Redesigning a two-helix minibinder against the YvlB N-terminal domain-containing protein from Oceanobacillus

The site on this target sets a mixed chemical problem. Its middle is greasy: Met66, Met70, Leu73, Leu77 and Met93 on helices lie near Ile48, Ile62 and Ile119 on strands. Around that patch sit charged residues of both signs, among them Arg55, Glu56, Asp92, Asp112, Lys115 and Asp117. A binder has to cover the oily surface without burying charge badly, and still find polar partners at the rim.

Target: MREDIRKIIESVKQGNLDVDEASQLIEALKTEPKSNNTADYLKKSLRIDIESATREDVHVKIPIKMVKTMLKLGSNLMDKIPASVHYSSEIDMNVVIHAIDNEIEGTIIEVDSNKGDVIVISIK

The starting binder has 83 residues and is built around two long helices. Helix 1 ran past target residues Arg55, Glu56, Val60 and Met66, while helix 2 crossed the methionine-rich patch and reached Asp112 and Ile119.

Starting binder: SSESEREALEELFDRKLTAAIKEAKELAEEFEEVIERAEEDEDDEAFLLRLAALLQDLLSEIAEIIRFFKRYRELRREAEEDD

The predicted pose of the binder on its target:
Amino acid sequence: MREDIRKIIESVKQGNLDVDEASQLIEALKTEPKSNNTADYLKKSLRIDIESATREDVHVKIPIKMVKTMLKLGSNLMDKIPASVHYSSEIDMNVVIHAIDNEIEGTIIEVDSNKGDVIVISIK
Amino acid sequence: SSESEREALEELFDRKLTAAIKEAKELAEEFEEVIERAEEDEDDEAFLLRLAALLQDLLSEIAEIIRFFKRYRELRREAEEDD
């Protein structure tokens, strides 16, 4: 079993990922996880898209190079955040951080509310 | 009664989700404004720290929205099993 898949399964067992999150991340890993060199990956962007039939839409595009720099700086700031936020943020952010650490591209997270709201987090 | 409780829960969920998405949009707009204005001083430490803080707030809000999606699914599944 691939080490990255093993880590995903372990996170589900520990309650840090749910089955749907794990499935999406494993699906992303089944796509050729590293088709480009590291320099080409740094030119890609982290995209966060929230589409809603009845609410506002959110669209964010951030270069991966900038995300990695900010995550280094931000990790010191996250240590100062209350435990309640830590618990929630670590579960969802671990998926994104793991994807970036493994230079995975494509759709990383796709979640819907079943009420016409969809969140897509991707690296393209 | 069960239907009435389900409707009240959905209303609360809708209000909280709407507020969370609105906050995420405001953070995203502020983030873009800071990046757009920083074309001259991308290497400034104070600027990078401001961007890191905004990114952290944005990602935390997105994570909260994802948790709302998951919590809603759980509550809906539980209500359907009770019916």

The structures and outcomes here are all computed, not measured. Every effect on binding is a prediction and may turn out to be mistaken. Each step was made on the best design so far, called the template, which was replaced only when a step was predicted to improve on it.

Step 1 put alanine in place of Ile65 and methionine in place of Arg73, both on helix 2. The pair was predicted to be harmless, and the template stayed. Ile65 had packed against the target's Ile119, and Arg73 had paired with Asp112 through a salt bridge and a hydrogen bond to its backbone. Neither replacement kept a steady contact. The binder shifted, and its Phe13 gained packing on the target's Ser113 and Asp117, which may have offset the losses.

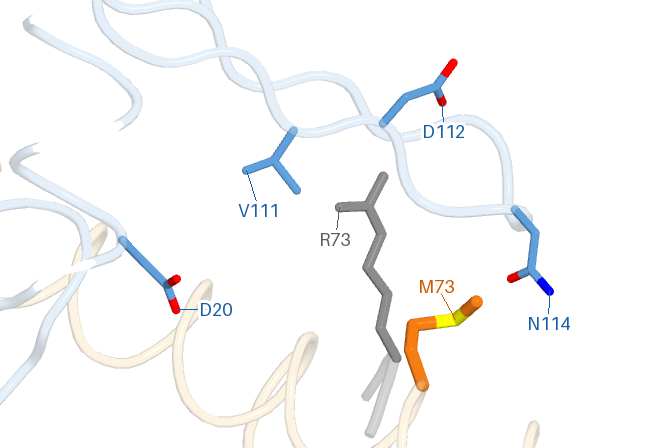
Close-up of methionine in place of Arg73, with the old side chain in gray, the new one in orange and target residues Asp20, Val111, Asp112 and Asn114 in blue. In every panel, a dashed line is a polar contact in that particular model; a bond that most other predictions lack is treated as absent in the text.

Step 2 tried leucine in place of Gln56 and leucine in place of Phe69. Computed binding stayed level, so the template was kept. Gln56 had only grazed the target's Met78 and Ile81, whereas Leu56 packed on Gly74 and Leu77. Leu69 held on to Val111, Ser113 and Ile119 but gave up the rest of the broad contact made by Phe69. A gain at one position may have balanced a loss at the other.

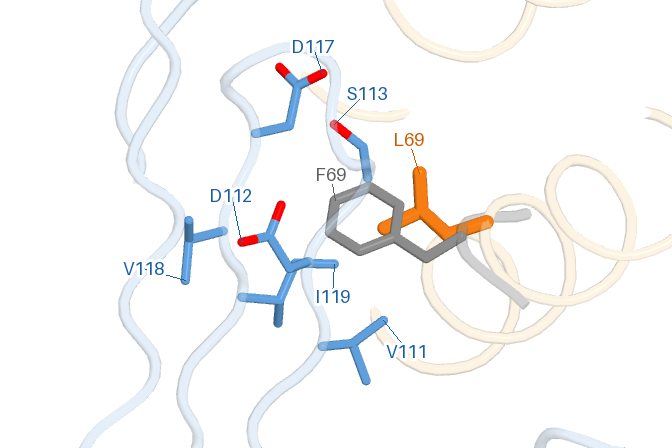
Close-up of leucine in place of Phe69, with target residues Val111, Asp112, Ser113, Asp117, Val118 and Ile119.

Step 3 placed methionine in place of Gln56, alone. The modelled interaction was neither stronger nor weaker, and the template did not change. Met56 packed on the target's Gly74 and Tyr87, where glutamine had made only loose contact. An uncharged, flexible side chain seems to be accepted here, though the added packing brought no predicted benefit.

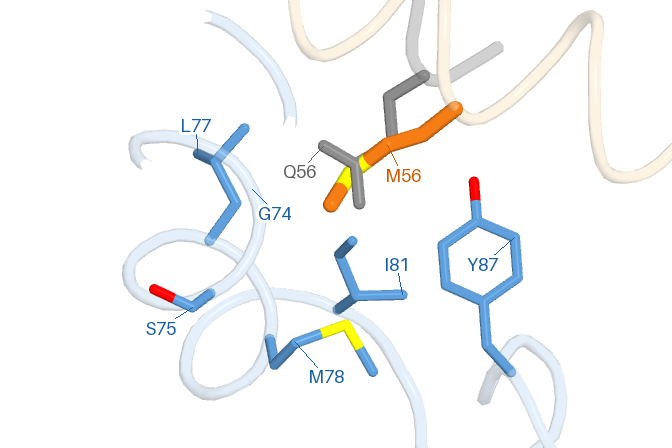
Close-up of methionine in place of Gln56, with target residues Gly74, Ser75, Leu77, Met78, Ile81 and Tyr87.

Step 4 introduced phenylalanine in place of Ile66 on helix 2. It scored level with the template, which was retained. Ile66 had sat loosely near Ile109, Ile119 and Ile121 of the target; Phe66 packed on all three and on Val111. The larger ring suited these greasy neighbors, but more contact did not translate into stronger predicted binding.

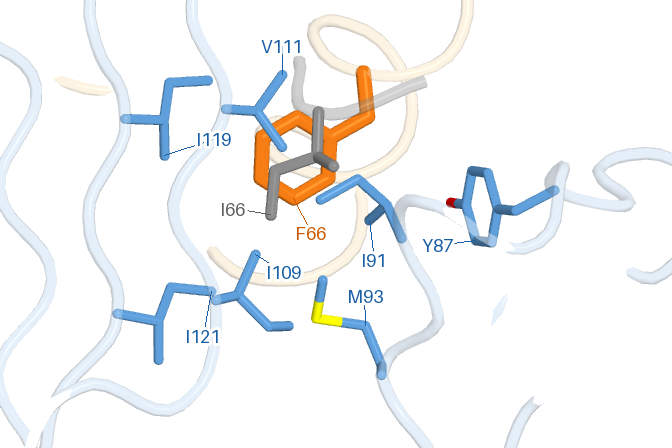
Close-up of phenylalanine in place of Ile66, with target residues Tyr87, Ile91, Met93, Ile109, Val111, Ile119 and Ile121.

Step 5 made one change, glutamate in place of Arg73. It was predicted to strengthen binding and became the new template. The salt bridge and hydrogen bond from Arg73 to the target's Asp112 disappeared, and Glu73 formed a hydrogen bond to Asn114 instead. Elsewhere, Leu48 now packed on Leu73, Gln56 on Met93 and Leu58 on Ile48, while Leu55 let go of Met70. Losing a salt bridge would not suggest a gain, so the contacts at position 73 do not explain this result.

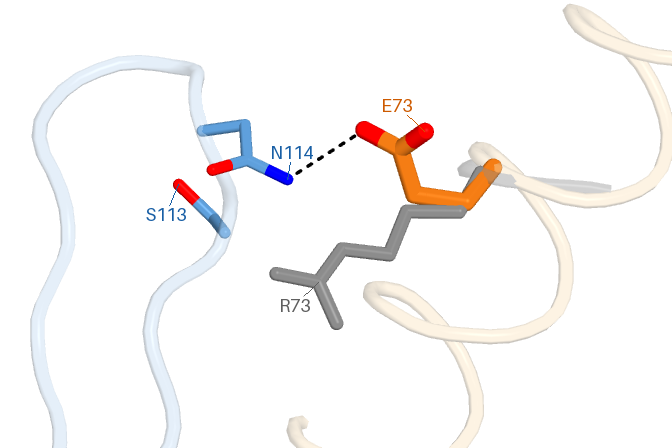
Close-up of glutamate in place of Arg73, the old binder laid onto the new pose, with target residues Ser113 and Asn114.

Step 6 combined arginine in place of Leu17 with glutamate in place of Gln56. The pair scored below the template and was dropped. Arg17 left the target's Arg55 for a salt bridge with Asp117, but the binder's Asp14 lost its own salt bridge with Arg55. Gln56 had packed on Ile81 and Met93, while Glu56 made only passing contact with Leu77, His86 and Met93. A negative charge beside such oily residues may have been costly, though the two changes were not separated.

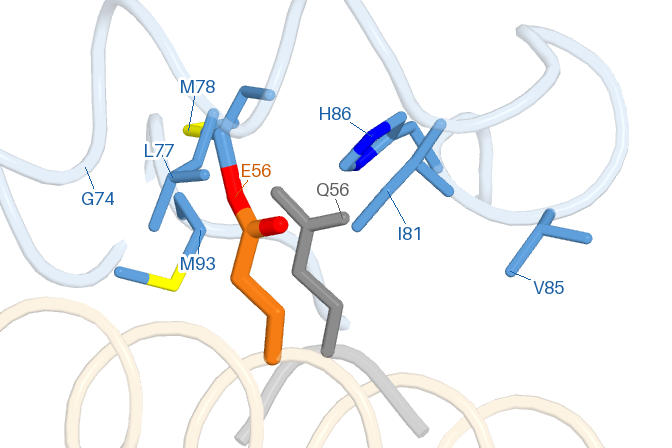
Close-up of glutamate in place of Gln56, with target residues Gly74, Leu77, Met78, Ile81, Val85, His86 and Met93.

Step 7 paired lysine in place of Gln56 with tyrosine in place of Leu59. Computed binding went down, and the template stood. Lys56 packed on the target's Leu77 and Lys80, which put two positive charges close together, a plausible source of strain. Tyr59 kept Met93 but lost the packing Leu59 had made on Asp92. Two other helix 2 contacts also went: Leu58 with Ile48, and Ile62 with Ile119. The share of each change is unknown.

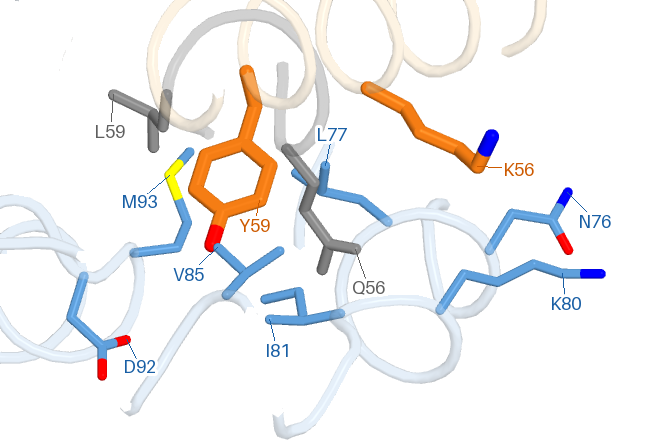
Close-up of tyrosine in place of Leu59 and lysine in place of Gln56, with target residues Asn76, Leu77, Lys80, Ile81, Val85, Asp92 and Met93.

Step 8 substituted proline in place of Ser60, in the middle of helix 2. This was predicted to be harmful, and the template was kept. Neither residue touched the target steadily, so the effect was probably indirect: proline fits poorly inside a helix. Contacts from binder residues Leu48, Gln56 and Leu58 to the target's Leu73, Met93 and Ile48 were lost, while Leu55, Ile66 and Phe69 picked up new ones.

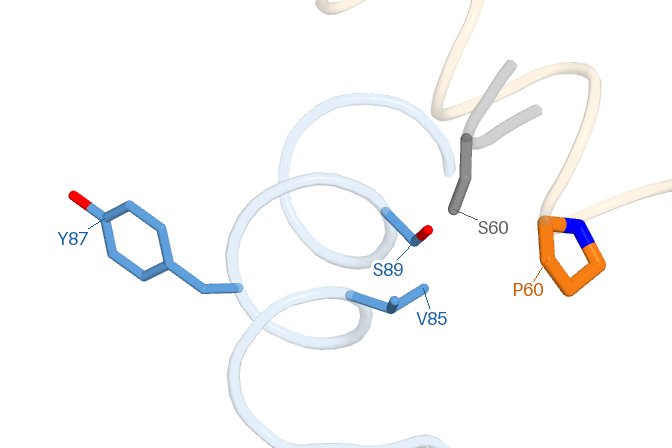
Close-up of proline in place of Ser60, with target residues Val85, Tyr87 and Ser89.

Step 9 brought in valine in place of Thr18 and arginine in place of Leu59. The modelled interaction became far weaker, and the template was unchanged. In the template, Thr18 packed on the target's Arg55, and Leu59 on Asp92 and Met93. With both changes, the model gave no trustworthy placement of the binder, so no new contacts can be read. A large positive charge in place of a greasy side chain near Met93 may have contributed, but the valine was never tested apart from it.

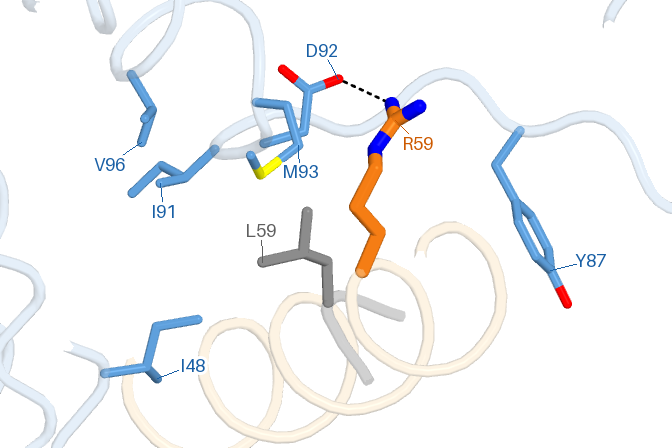
Close-up of arginine in place of Leu59, with target residues Ile48, Tyr87, Ile91, Asp92, Met93 and Val96.

Step 10 joined proline in place of Ala28, on helix 1, to leucine in place of Ile65. The result was predicted to weaken binding, and the template remained. Leu65 still packed on the target's Ile119, and Pro28 touched Val60 only lightly, much as Ala28 had. Yet the whole binder shifted: Lys25 lost Val58, Leu48 lost Leu73 and Leu58 lost Val60, while Asp14 came close to the like-charged Asp117. Proline's poor fit in helices is one possible cause, not an isolated one.

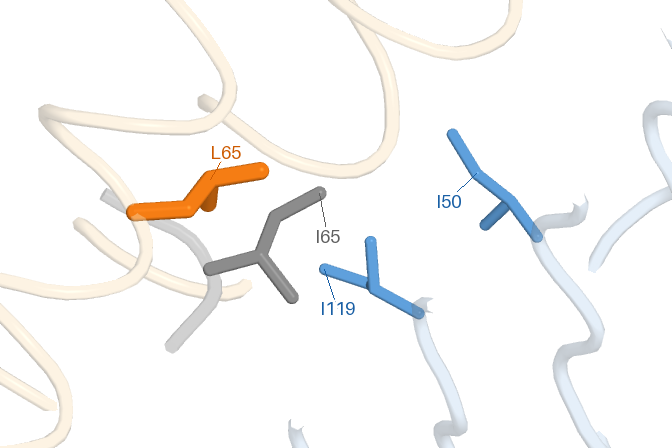
Close-up of leucine in place of Ile65, with target residues Ile50 and Ile119.

Step 11 exchanged two helix 1 residues, with isoleucine in place of Leu17 and glutamine in place of Glu39. The design scored above the template and replaced it. Ile17 packed on the target's Arg55 just as Leu17 had, and position 39 made no steady contact before or after. On helix 2, Leu48 gained Met70 and Leu55 gained Leu46. The local contacts barely changed, so they leave the improvement unexplained.

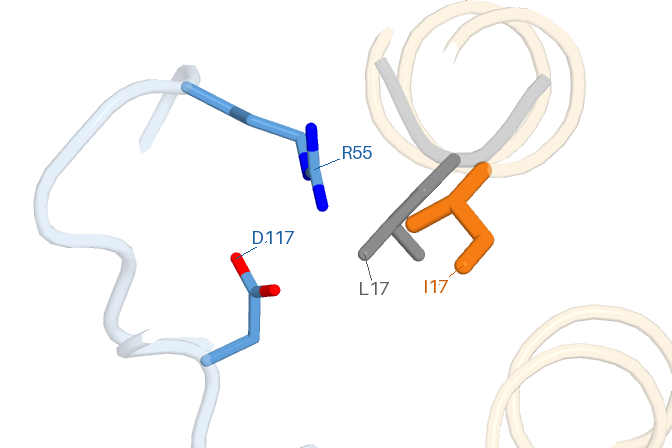
Close-up of isoleucine in place of Leu17, with target residues Arg55 and Asp117.

Step 12 set glutamate in place of Ile65 beside leucine in place of Phe69. Together they were predicted to be harmful, and the template held. Glu65 still packed on the target's Ile119 but now sat near Asp117, where two negative charges would be expected to repel. Leu69 only skimmed Val111, Ser113, Asp117 and Ile119, all of which Phe69 had packed against. Either change could have been responsible.

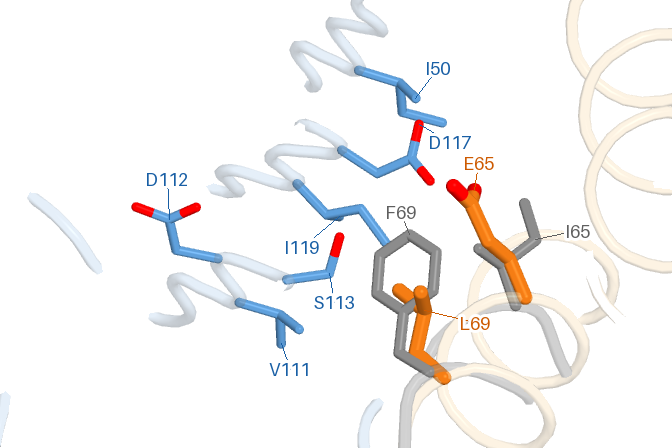
Close-up of leucine in place of Phe69 and glutamate in place of Ile65, with target residues Ile50, Val111, Asp112, Ser113, Asp117 and Ile119.

Step 13 tested tyrosine in place of Phe31 together with lysine in place of Leu55. Computed binding dropped steeply, and the template was not replaced. Phe31 had packed on the target's Val60 and Ile62, and Leu55 on Leu46, Ile62 and Met93. No reliable pose emerged for the changed design. A lysine charge among those three greasy residues is a likely burden, though the tyrosine cannot be cleared.

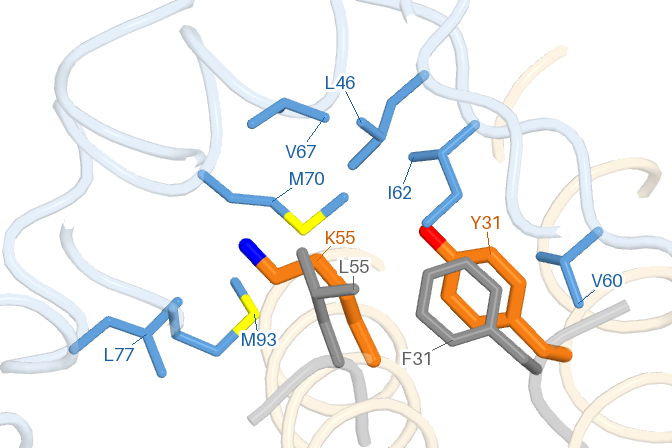
Close-up of lysine in place of Leu55 and tyrosine in place of Phe31, with target residues Leu46, Val60, Ile62, Val67, Met70, Leu77 and Met93.

Step 14 put leucine in place of Phe31 and asparagine in place of Glu32. The pair was predicted to be helpful and became the template. Leu31 kept Val60 of the target but lost Ile62. Glu32 had merely brushed His59, whereas the side chain of Asn32 made a hydrogen bond to that residue's backbone. Binder residues Ala38, Leu51 and Leu59 also gained packing on Met66, Ile62 and Ile91, while Ile21, Leu48 and Leu58 each lost a contact. The new hydrogen bond may have helped, but the changes were made together.

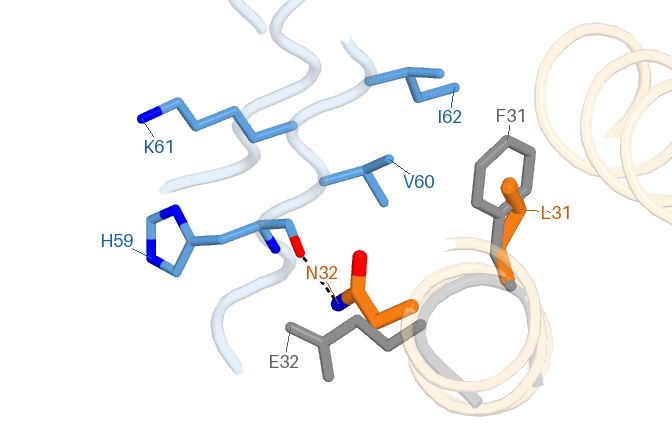
Close-up of leucine in place of Phe31 and asparagine in place of Glu32, with target residues His59, Val60, Lys61 and Ile62.

Step 15 used valine in place of Ile35 and phenylalanine in place of Leu48. Predicted binding was essentially unchanged, so the template stayed. Val35 kept both of isoleucine's partners on the target, Ile62 and Met66. Phe48 spread from Leu73 alone to Met66, Thr69 and Met70 as well, but Leu58 lost Ile48. All the side chains involved are greasy, which may be why the exchange was tolerated.

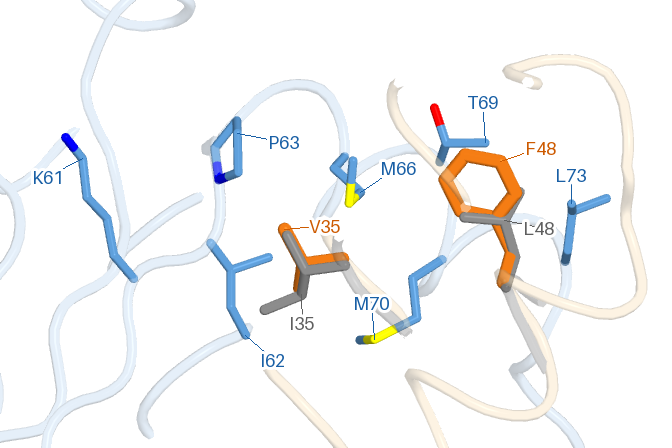
Close-up of phenylalanine in place of Leu48 and valine in place of Ile35, with target residues Lys61, Ile62, Pro63, Met66, Thr69, Met70 and Leu73.

Step 16 had valine in place of Glu42, in the loop between the helices, and histidine in place of Leu59. The modelled interaction got weaker, and the template was retained. Val42 only grazed the target's Met66 and Thr69. His59 gained a hydrogen bond to the backbone of Ile91 and kept Met93, but lost the packing on Ile91 and Asp92. The more polar ring may have been a poor trade for leucine here, although the loop change came with it.

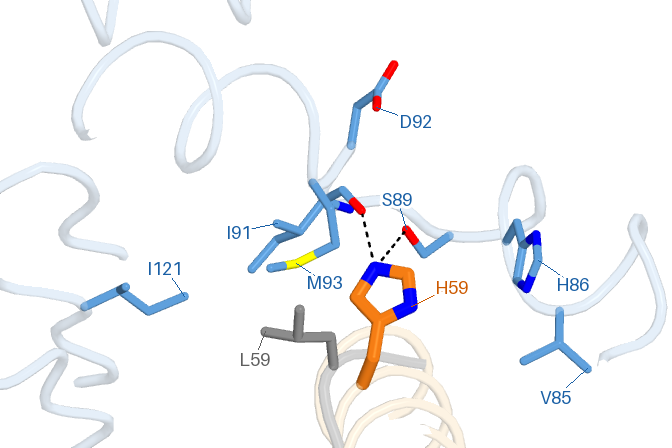
Close-up of histidine in place of Leu59, with target residues Val85, His86, Ser89, Ile91, Asp92, Met93 and Ile121.

Step 17 trimmed two helix 2 residues, with valine in place of Leu48 and alanine in place of Leu51. It scored on a par with the template, which was kept. Val48 packed on the target's Met66, Thr69, Met70 and Leu73, more than Leu48 had reached. Ala51 hardly met Met70, where Leu51 had packed on Ile62, Met66 and Met70. The wider contact at 48 may have made up for the smaller side chain at 51.

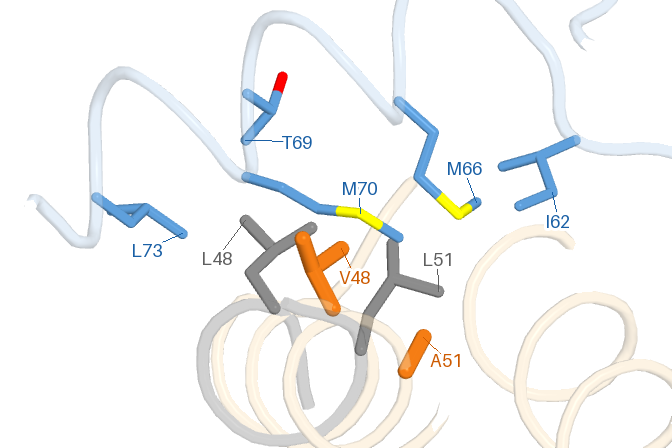
Close-up of valine in place of Leu48 and alanine in place of Leu51, with target residues Ile62, Met66, Thr69, Met70 and Leu73.

Step 18 placed leucine in place of Ala52 and glutamate in place of Arg76. The two were predicted to be neutral, and the template did not change. Leu52 packed on the target's Met70, as Ala52 already did. Glu76 formed a salt bridge with Lys115, where Arg76 had made no steady contact. Leu51 lost Ile62 and Leu59 lost Ile91, which may have cancelled what the salt bridge offered.

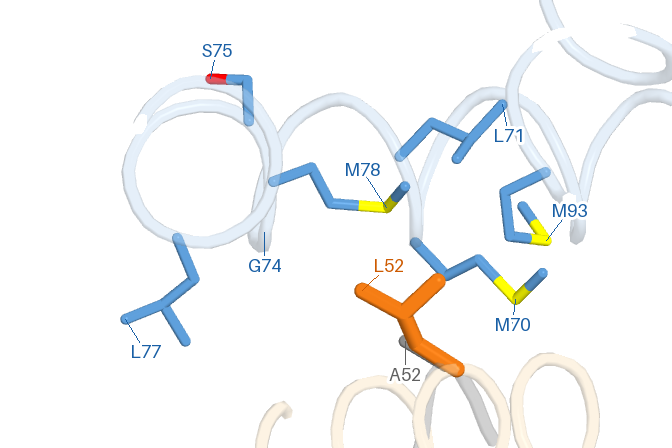
Close-up of leucine in place of Ala52, with target residues Met70, Leu71, Gly74, Ser75, Leu77, Met78 and Met93.

The best design overall was therefore the template set at step 14. It carries isoleucine in place of Leu17, leucine in place of Phe31, asparagine in place of Glu32, glutamine in place of Glu39 and glutamate in place of Arg73. It is predicted to bind far more strongly than the starting binder, in a pose the model holds with confidence.

Final binder: SSESEREALEELFDRKITAAIKEAKELAEELNEVIERAQEDEDDEAFLLRLAALLQDLLSEIAEIIRFFKRYEELRREAEEDD

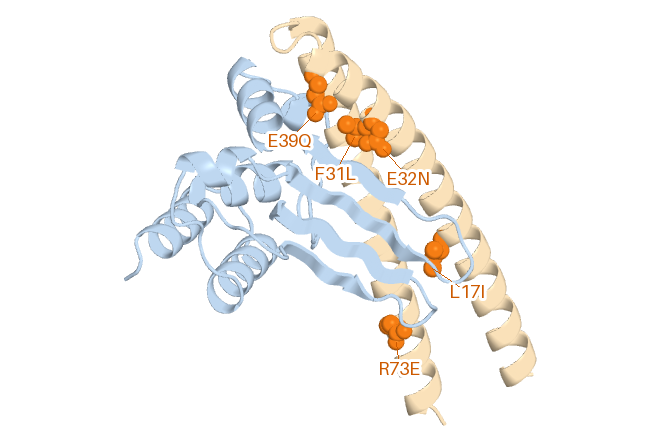
The whole final complex, with the target in pale blue, the binder in pale orange and the side chains that differ from the start as orange spheres.

What the predictions favor is a greasy helix 2 over the target's methionine-rich patch. Binder positions 48, 49, 51, 52, 55 and 59 cover Met66, Met70, Leu73 and Met93, and 62, 65, 66 and 69 continue toward Ile119 and Val111. Leucine is the safest choice at 59: tyrosine, arginine and histidine all appeared in weaker designs, though each had a partner change. Lysine at 55 carries a similar warning. Positions 48 and 66 appear to tolerate different greasy shapes. At 56, methionine was neutral alone, while glutamate and lysine appeared only in weaker pairs.

On helix 1, the predictions favor isoleucine at 17, leucine at 31 and asparagine at 32, where it can reach the backbone of His59, but these came in pairs and their separate worth is unknown. Charge belongs at the rim: in the final model, Asp14 pairs with Arg55 and Lys115, Lys25 with Glu56, and Lys70 with Glu90. Glutamate at 73 has the clearest support, having been tested alone, even though its contacts do not account for the gain. Proline is best kept out of the helices, most clearly at 60. Extra contact is no guarantee either, since several changes that added packing left predicted binding where it was.